Fitting a helical minibinder to a methyltransferase-family DNA-binding domain

This site posed the problem of gripping a helix face where small side chains, alanine, threonine, serine and valine, lay among acidic ones, with prolines and tryptophans nearby. A binder had to bury nonpolar surface while accommodating hydroxyls and charges. The target was a Microbacteriaceae protein containing a methylated-DNA-[protein]-cysteine S-methyltransferase DNA-binding domain.

Target sequence: MDSEPEGAPDFVTAVLTVVESIPPGRVMAYGDVAAVLGTRAARAVGTVMARYGSDTAWWRVVRSGGAPPIGHEDRARVEYEREGTPLVETPTGYRVDVRTARWSGPHAGAWTDEPAGP

Starting minibinder, 91 residues: DEGAADEGYTPAERRERRRKARKLARRILRFFRREARKAAKQRLTREQREALQARWIRKAVPYLRELKREGASRRDLRRFSRAFLRIVQAQ

The two are predicted to dock like this:
Amino acid sequence: MDSEPEGAPDFVTAVLTVVESIPPGRVMAYGDVAAVLGTRAARAVGTVMARYGSDTAWWRVVRSGGAPPIGHEDRARVEYEREGTPLVETPTGYRVDVRTARWSGPHAGAWTDEPAGP
Amino acid sequence: DEGAADEGYTPAERRERRRKARKLARRILRFFRREARKAAKQRLTREQREALQARWIRKAVPYLRELKREGASRRDLRRFSRAFLRIVQAQ
């Protein structure tokens, strides 16, 4: 078992680098950021963002389904509206329209080889 | 950190490793500056530009890992990251 990555300086810096790379009006889920880092640990990304993310575009990292960061919904909405990030109104608030706004860039990768088997 | 025994390096050895790591960081940045100048000469679409930037961001992860392995401090890593992003985002 590896030690918890959210304290390692290369991991912290990598998370912030990915977050700072997200274009205005686009978003990534916490799991998307983790995938760029080669890890399944979306929770560790969340911990880094809570500790070190305040000076970054933290609103561009969202929960599954487009839900804004917990406890910061009103602040995030100001930023989304400023950047033209598409939102969906819900009975209890709103979410980001991830079908349109999700930035698949660093974690999506272009596949150049798709062998028939195995 | 005074727990340096965990790493097995003396203070002088750590200083030399950081110097080499900073040199490696400068080499990486120089490479990407050259690649950025090449890209600026191409007439990339918005989608192509975003794809290139995404590919470069993915490469930052192993570079940060390598720099840390070579002895880069937390400050060195952040300096590299900021310089790297400036290159990427100027596209």

The binder met the target with its second and third helices. All structures, and the effect of every mutation, were computed rather than measured.

The first candidate changed binder lysine 68, which lay in helix 2 against target Pro9 and Asp10, to tyrosine. This was likely an improvement, and it became the running best. Tyr68 kept both partners, perhaps offering the proline a broader face, and binder Val61 gained contact with target Ala14.

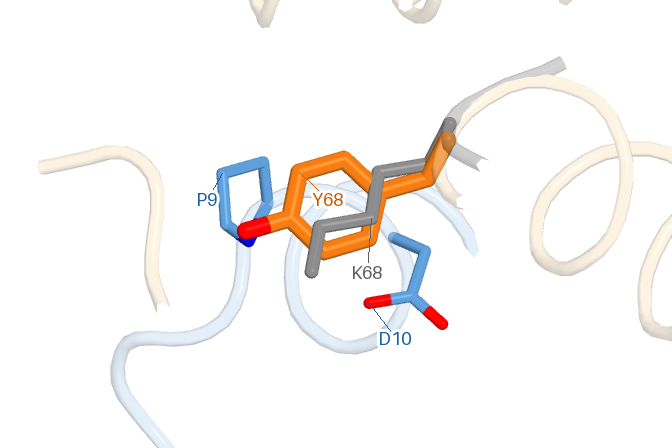
Lysine 68 (gray) to tyrosine (orange), with target Pro9 and Asp10 (blue). These views use one predicted model apiece and draw its polar contacts as dashes; a bond that most other predictions lack is treated as absent in the text.

Arginine 65 to phenylalanine replaced a helix 2 residue that only grazed target Asp10. This variant was predicted to bind far worse. It could not be placed reliably on the target, so no contacts explained the loss.

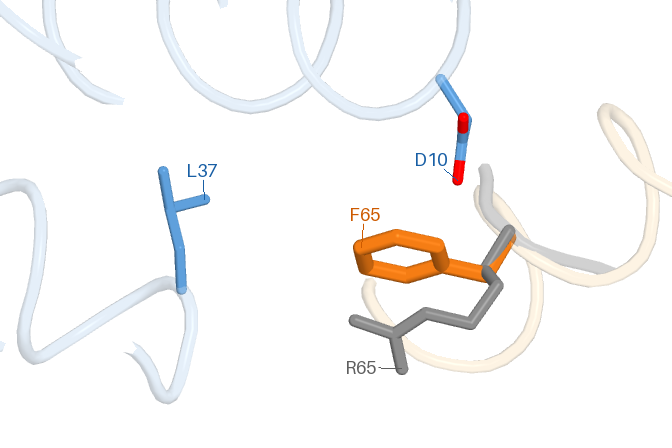
Arginine 65 to phenylalanine, laid onto the earlier pose, with target Asp10 and Leu37.

In helix 3, leucine 77, resting on target Pro9, Asp10 and Thr13, became asparagine. That probably left the modelled binder holding far less tightly. Asn77 merely brushed Thr13, and helix 2 lost contacts with target Ala14 and Val18 while gaining one with Thr17. A short amide presumably could not replace leucine's nonpolar packing.

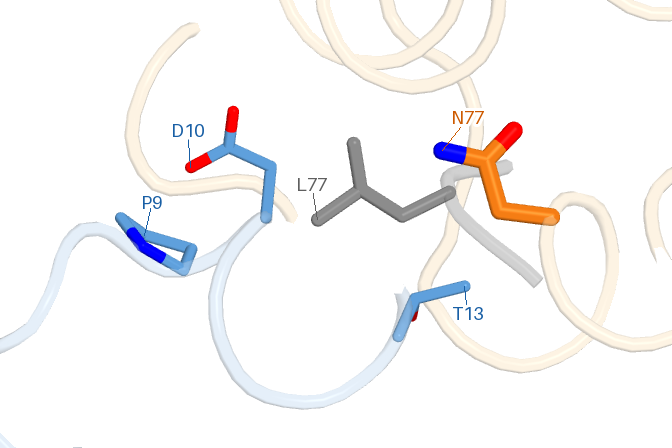
Leucine 77 to asparagine, with target Pro9, Asp10 and Thr13.

Arginine 65 to tyrosine revisited the light contact with target Asp10. Checked in silico, it looked like a large downgrade, although the ring settled against Asp10. Both aromatics having failed, a flexible cation seemed better suited beside that carboxylate.

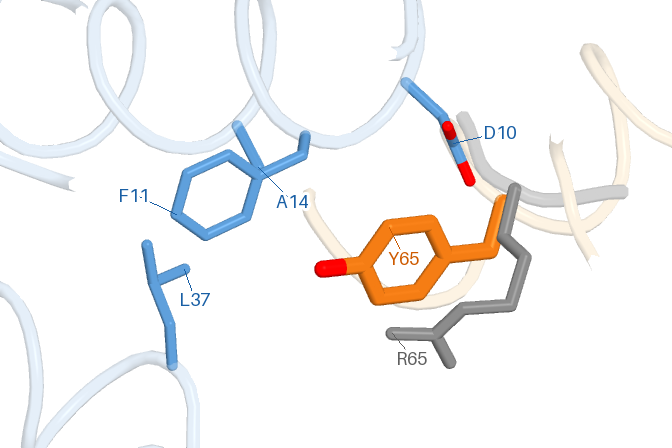
Arginine 65 to tyrosine, with target Asp10, Phe11, Ala14 and Leu37.

Glutamine 89 in helix 3, hydrogen-bonded to the backbone of target Glu20, became phenylalanine. With this mutation, predicted affinity fell. The ring lay on target Ser21, but the hydrogen bond disappeared, as did binder Leu85's contact with Ser21. The position apparently needed a polar group.

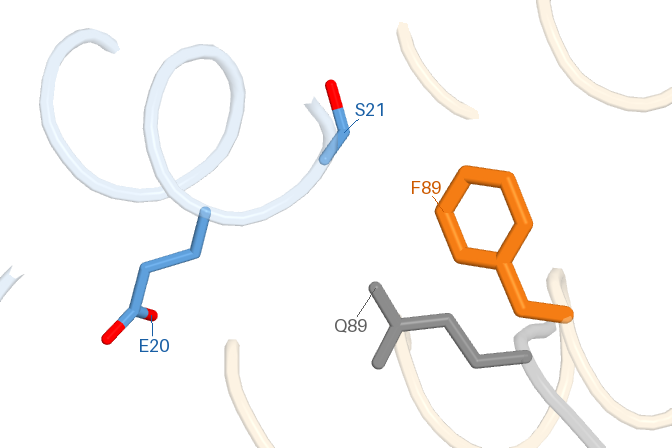
Glutamine 89 to phenylalanine, with target Glu20 and Ser21.

Leucine 77 to isoleucine moved a methyl branch in the side chain covering target Pro9, Asp10 and Thr13. It was likely a major setback. No trustworthy arrangement of the complex emerged, leaving it unclear why isoleucine fared so poorly in this background.

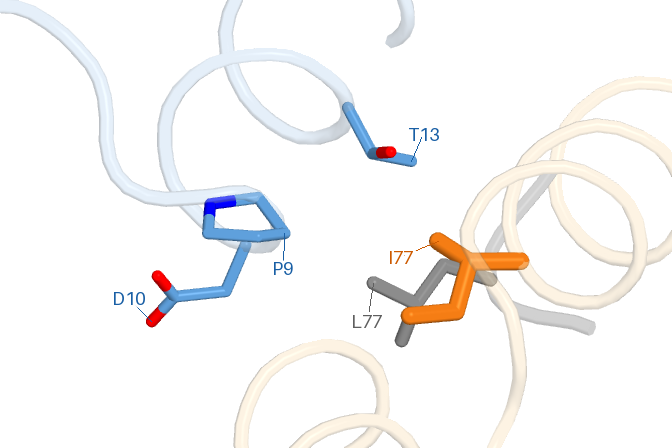
Leucine 77 to isoleucine, with target Pro9, Asp10 and Thr13.

The next candidate combined alanine 4 to glutamate, in a loop without lasting target contact, and arginine 55 to lysine, where helix 2 touched target Glu114. It was predicted to bind about the same and was not kept. Glu4 stayed unengaged, while Lys55 formed a salt bridge with Glu114, perhaps too exposed to water to matter.

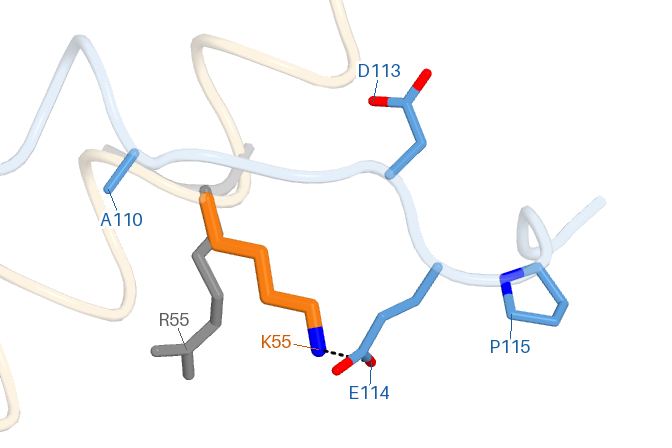
Arginine 55 to lysine, with target Ala110, Asp113, Glu114 and Pro115.

Leucine 52, a helix 2 residue with no consistent target partner, became proline. This probably left the binder far less tightly bound, by prediction. Pro52 found no partner either, but the binder shifted, gaining polar contacts and losing packing on target Ser21, Leu37 and Gly105. Proline, lacking a backbone amide hydrogen, plausibly distorted the helix.

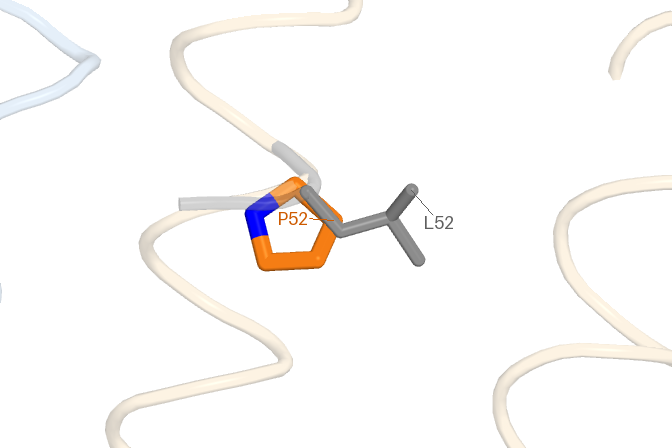
Leucine 52 to proline, with the old binder laid onto the new pose.

Leucine 64 to isoleucine came with leucine 85 to valine. From helix 2, Leu64 had touched target Thr13 and Ala14; from helix 3, Leu85 had touched Thr17 and Ser21. In silico the pair looked like an upgrade, and both were carried forward. Ile64 added target Asp10 and Thr17, while Val85 sat on Thr17 and Glu20. The binder shifted, its Arg46 hydrogen-bonding to the backbone of target Pro24, though close to the like-charged Arg26. The helices may have seated better, but neither mutation could be credited alone.

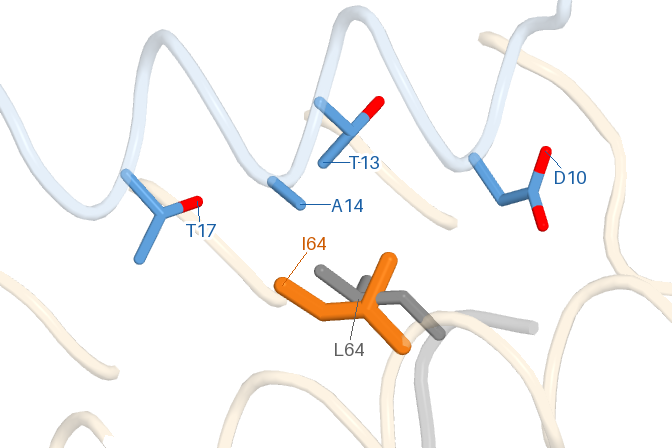
Leucine 64 to isoleucine, with target Asp10, Thr13, Ala14 and Thr17.

Leucine 77, now against target Pro9 and Thr13, was changed to glutamine. With the amide in place, expected affinity dropped. Gln77 only skimmed Thr13, and binder Arg74 came off Pro9, again suggesting that polar side chains covered this patch poorly.

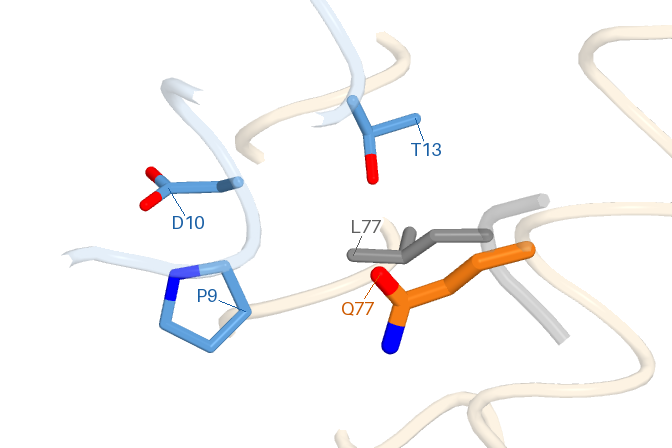
Leucine 77 to glutamine, with target Pro9, Asp10 and Thr13.

Isoleucine 64 to methionine altered the residue spanning target Asp10, Thr13, Ala14 and Thr17. This was likely a setback. Met64 lost Asp10, and despite new contacts elsewhere, binder Arg46 and Glu50 lost interactions with target Pro23, Pro24 and Arg26. A flexible, unbranched chain may have positioned helix 2 less well.

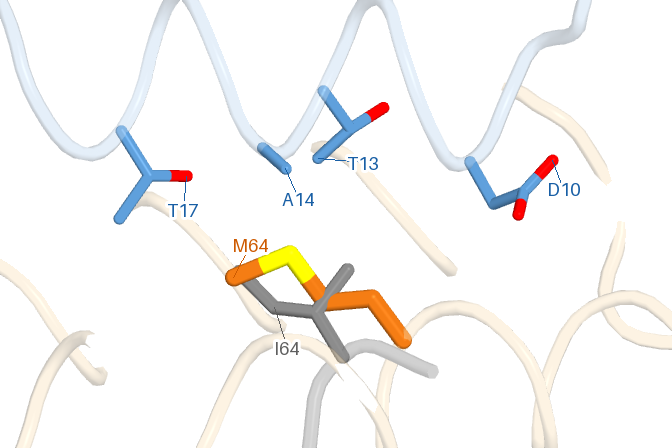
Isoleucine 64 to methionine, with target Asp10, Thr13, Ala14 and Thr17.

Glutamate 50 to alanine was paired with arginine 78 to valine. Glu50, in helix 2, had lain on target Pro23 and formed a salt bridge with Arg26; Arg78, in helix 3, had scarcely reached target Thr13 and Leu16. The variant was computed to bind much worse. Neither replacement held a contact, and binder Arg46 lost its hydrogen bond. The missing salt bridge was a plausible cause, though the mutations were never separated.

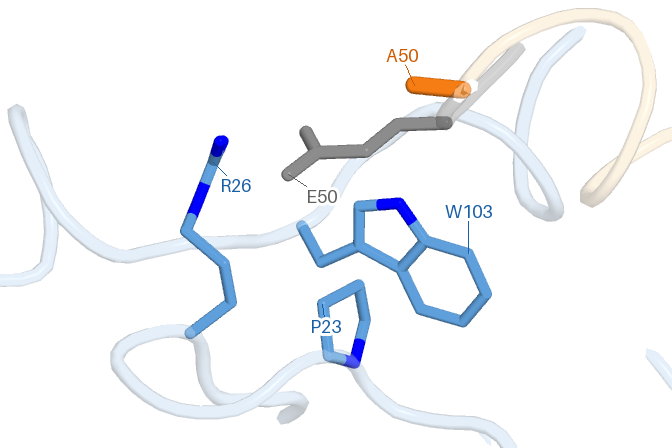
Glutamate 50 to alanine, with target Pro23, Arg26 and Trp103.

Isoleucine 57, in helix 2 against target Ser21 and Trp103, became tyrosine. That probably loosened the modelled grip greatly. Tyr57 touched target Ser21 and Pro106 as the binder moved, losing contacts with Pro23 and Pro24. The ring seemed too bulky for the space.

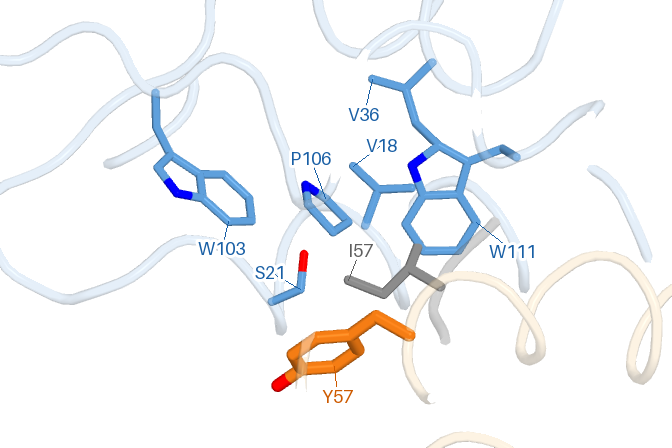
Isoleucine 57 to tyrosine, with target Val18, Ser21, Trp103 and Pro106.

Valine 61 to isoleucine enlarged a helix 2 side chain resting on target Ala14 and Leu37. Checked computationally, it looked like a wash, so valine stayed. Ile61 had the same partners, suggesting that the extra carbon fitted but buried little more.

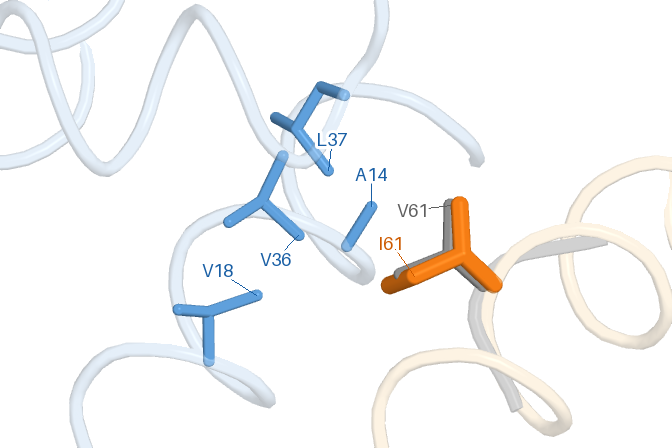
Valine 61 to isoleucine, with target Ala14, Val18, Val36 and Leu37.

Isoleucine 57 to valine shortened the side chain touching target Ser21 and Trp103. With valine there, predicted affinity rose, giving a new running best. Val57 kept Trp103 and exchanged Ser21 for target Val18, while binder Gln89 gained a hydrogen bond to the backbone of target Ile22. Consistent with the tyrosine result, less bulk may have allowed a closer fit.

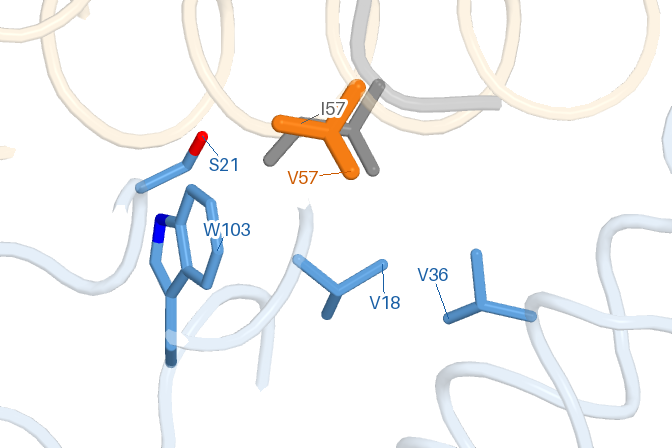
Isoleucine 57 to valine, with target Val18, Ser21, Val36 and Trp103.

Tyrosine 68 to serine was combined with leucine 77 to isoleucine. Both old residues had touched target Pro9 and Asp10, and Leu77 also Thr13. The pair was likely a wash and was not retained. The binder shifted, Ser68 keeping only Asp10 and Ile77 only Thr13, and its Gln89 lost hydrogen bonds to target Ser21 and Ile22. These contacts did not explain why isoleucine was now tolerated; its effect apparently depended on the surrounding sequence.

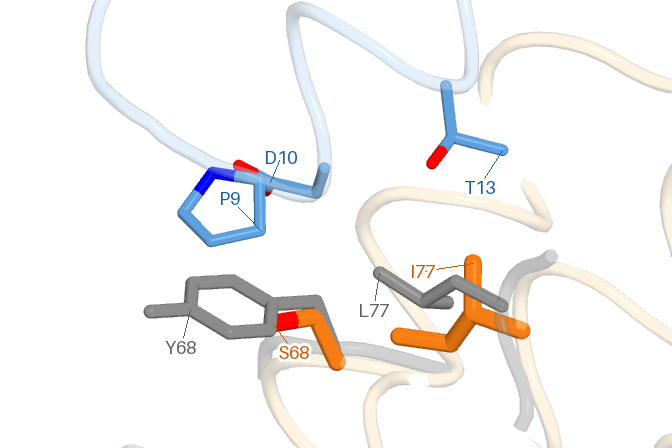
Tyrosine 68 to serine and leucine 77 to isoleucine, with target Pro9, Asp10 and Thr13.

Alanine 54, in helix 2 against target Trp103, became valine. This variant was expected to bind about equally, and alanine stayed. Val54 additionally reached target Trp111, but binder Glu50 traded a backbone hydrogen bond with Trp103 for packing, so gain and loss may have cancelled.

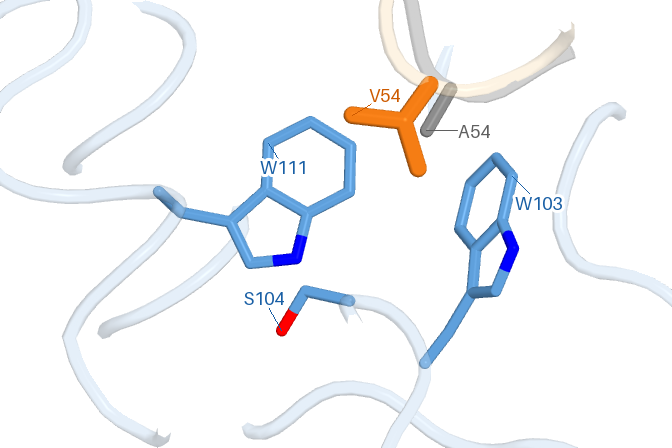
Alanine 54 to valine, with target Trp103, Ser104 and Trp111.

The best design overall carried isoleucine 57 to valine, leucine 64 to isoleucine, lysine 68 to tyrosine and leucine 85 to valine. It ranked far above the start, with a confidently predicted interface.

Final sequence: DEGAADEGYTPAERRERRRKARKLARRILRFFRREARKAAKQRLTREQREALQARWVRKAVPYIRELYREGASRRDLRRFSRAFVRIVQAQ

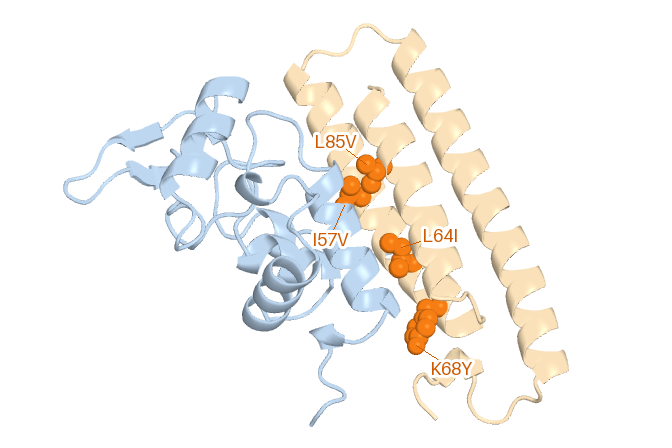
The final complex, with the target pale blue, the binder pale orange and side chains differing from the start as orange spheres.

The predictions favored compact aliphatic side chains along the target helix: binder Val57 on target Val18 and Trp103, valine or isoleucine at 61 on Ala14 and Leu37, and Ile64 together with Val85 around Thr17. Over target Pro9 and Asp10, they preferred tyrosine to lysine at binder position 68 and leucine at 77, although serine and isoleucine were tolerated together in one background.

Around that core they favored polar binder residues: Glu50 paired with target Arg26, Arg65 bonding to the backbone of Leu37, and Gln89 to the backbone from Glu20 to Ile22. Slightly more bulk at 54 or 61 brought no predicted gain. The predictions argued against aromatic rings at 57, 65 and 89, methionine at 64, amides at 77, and proline within helix 2.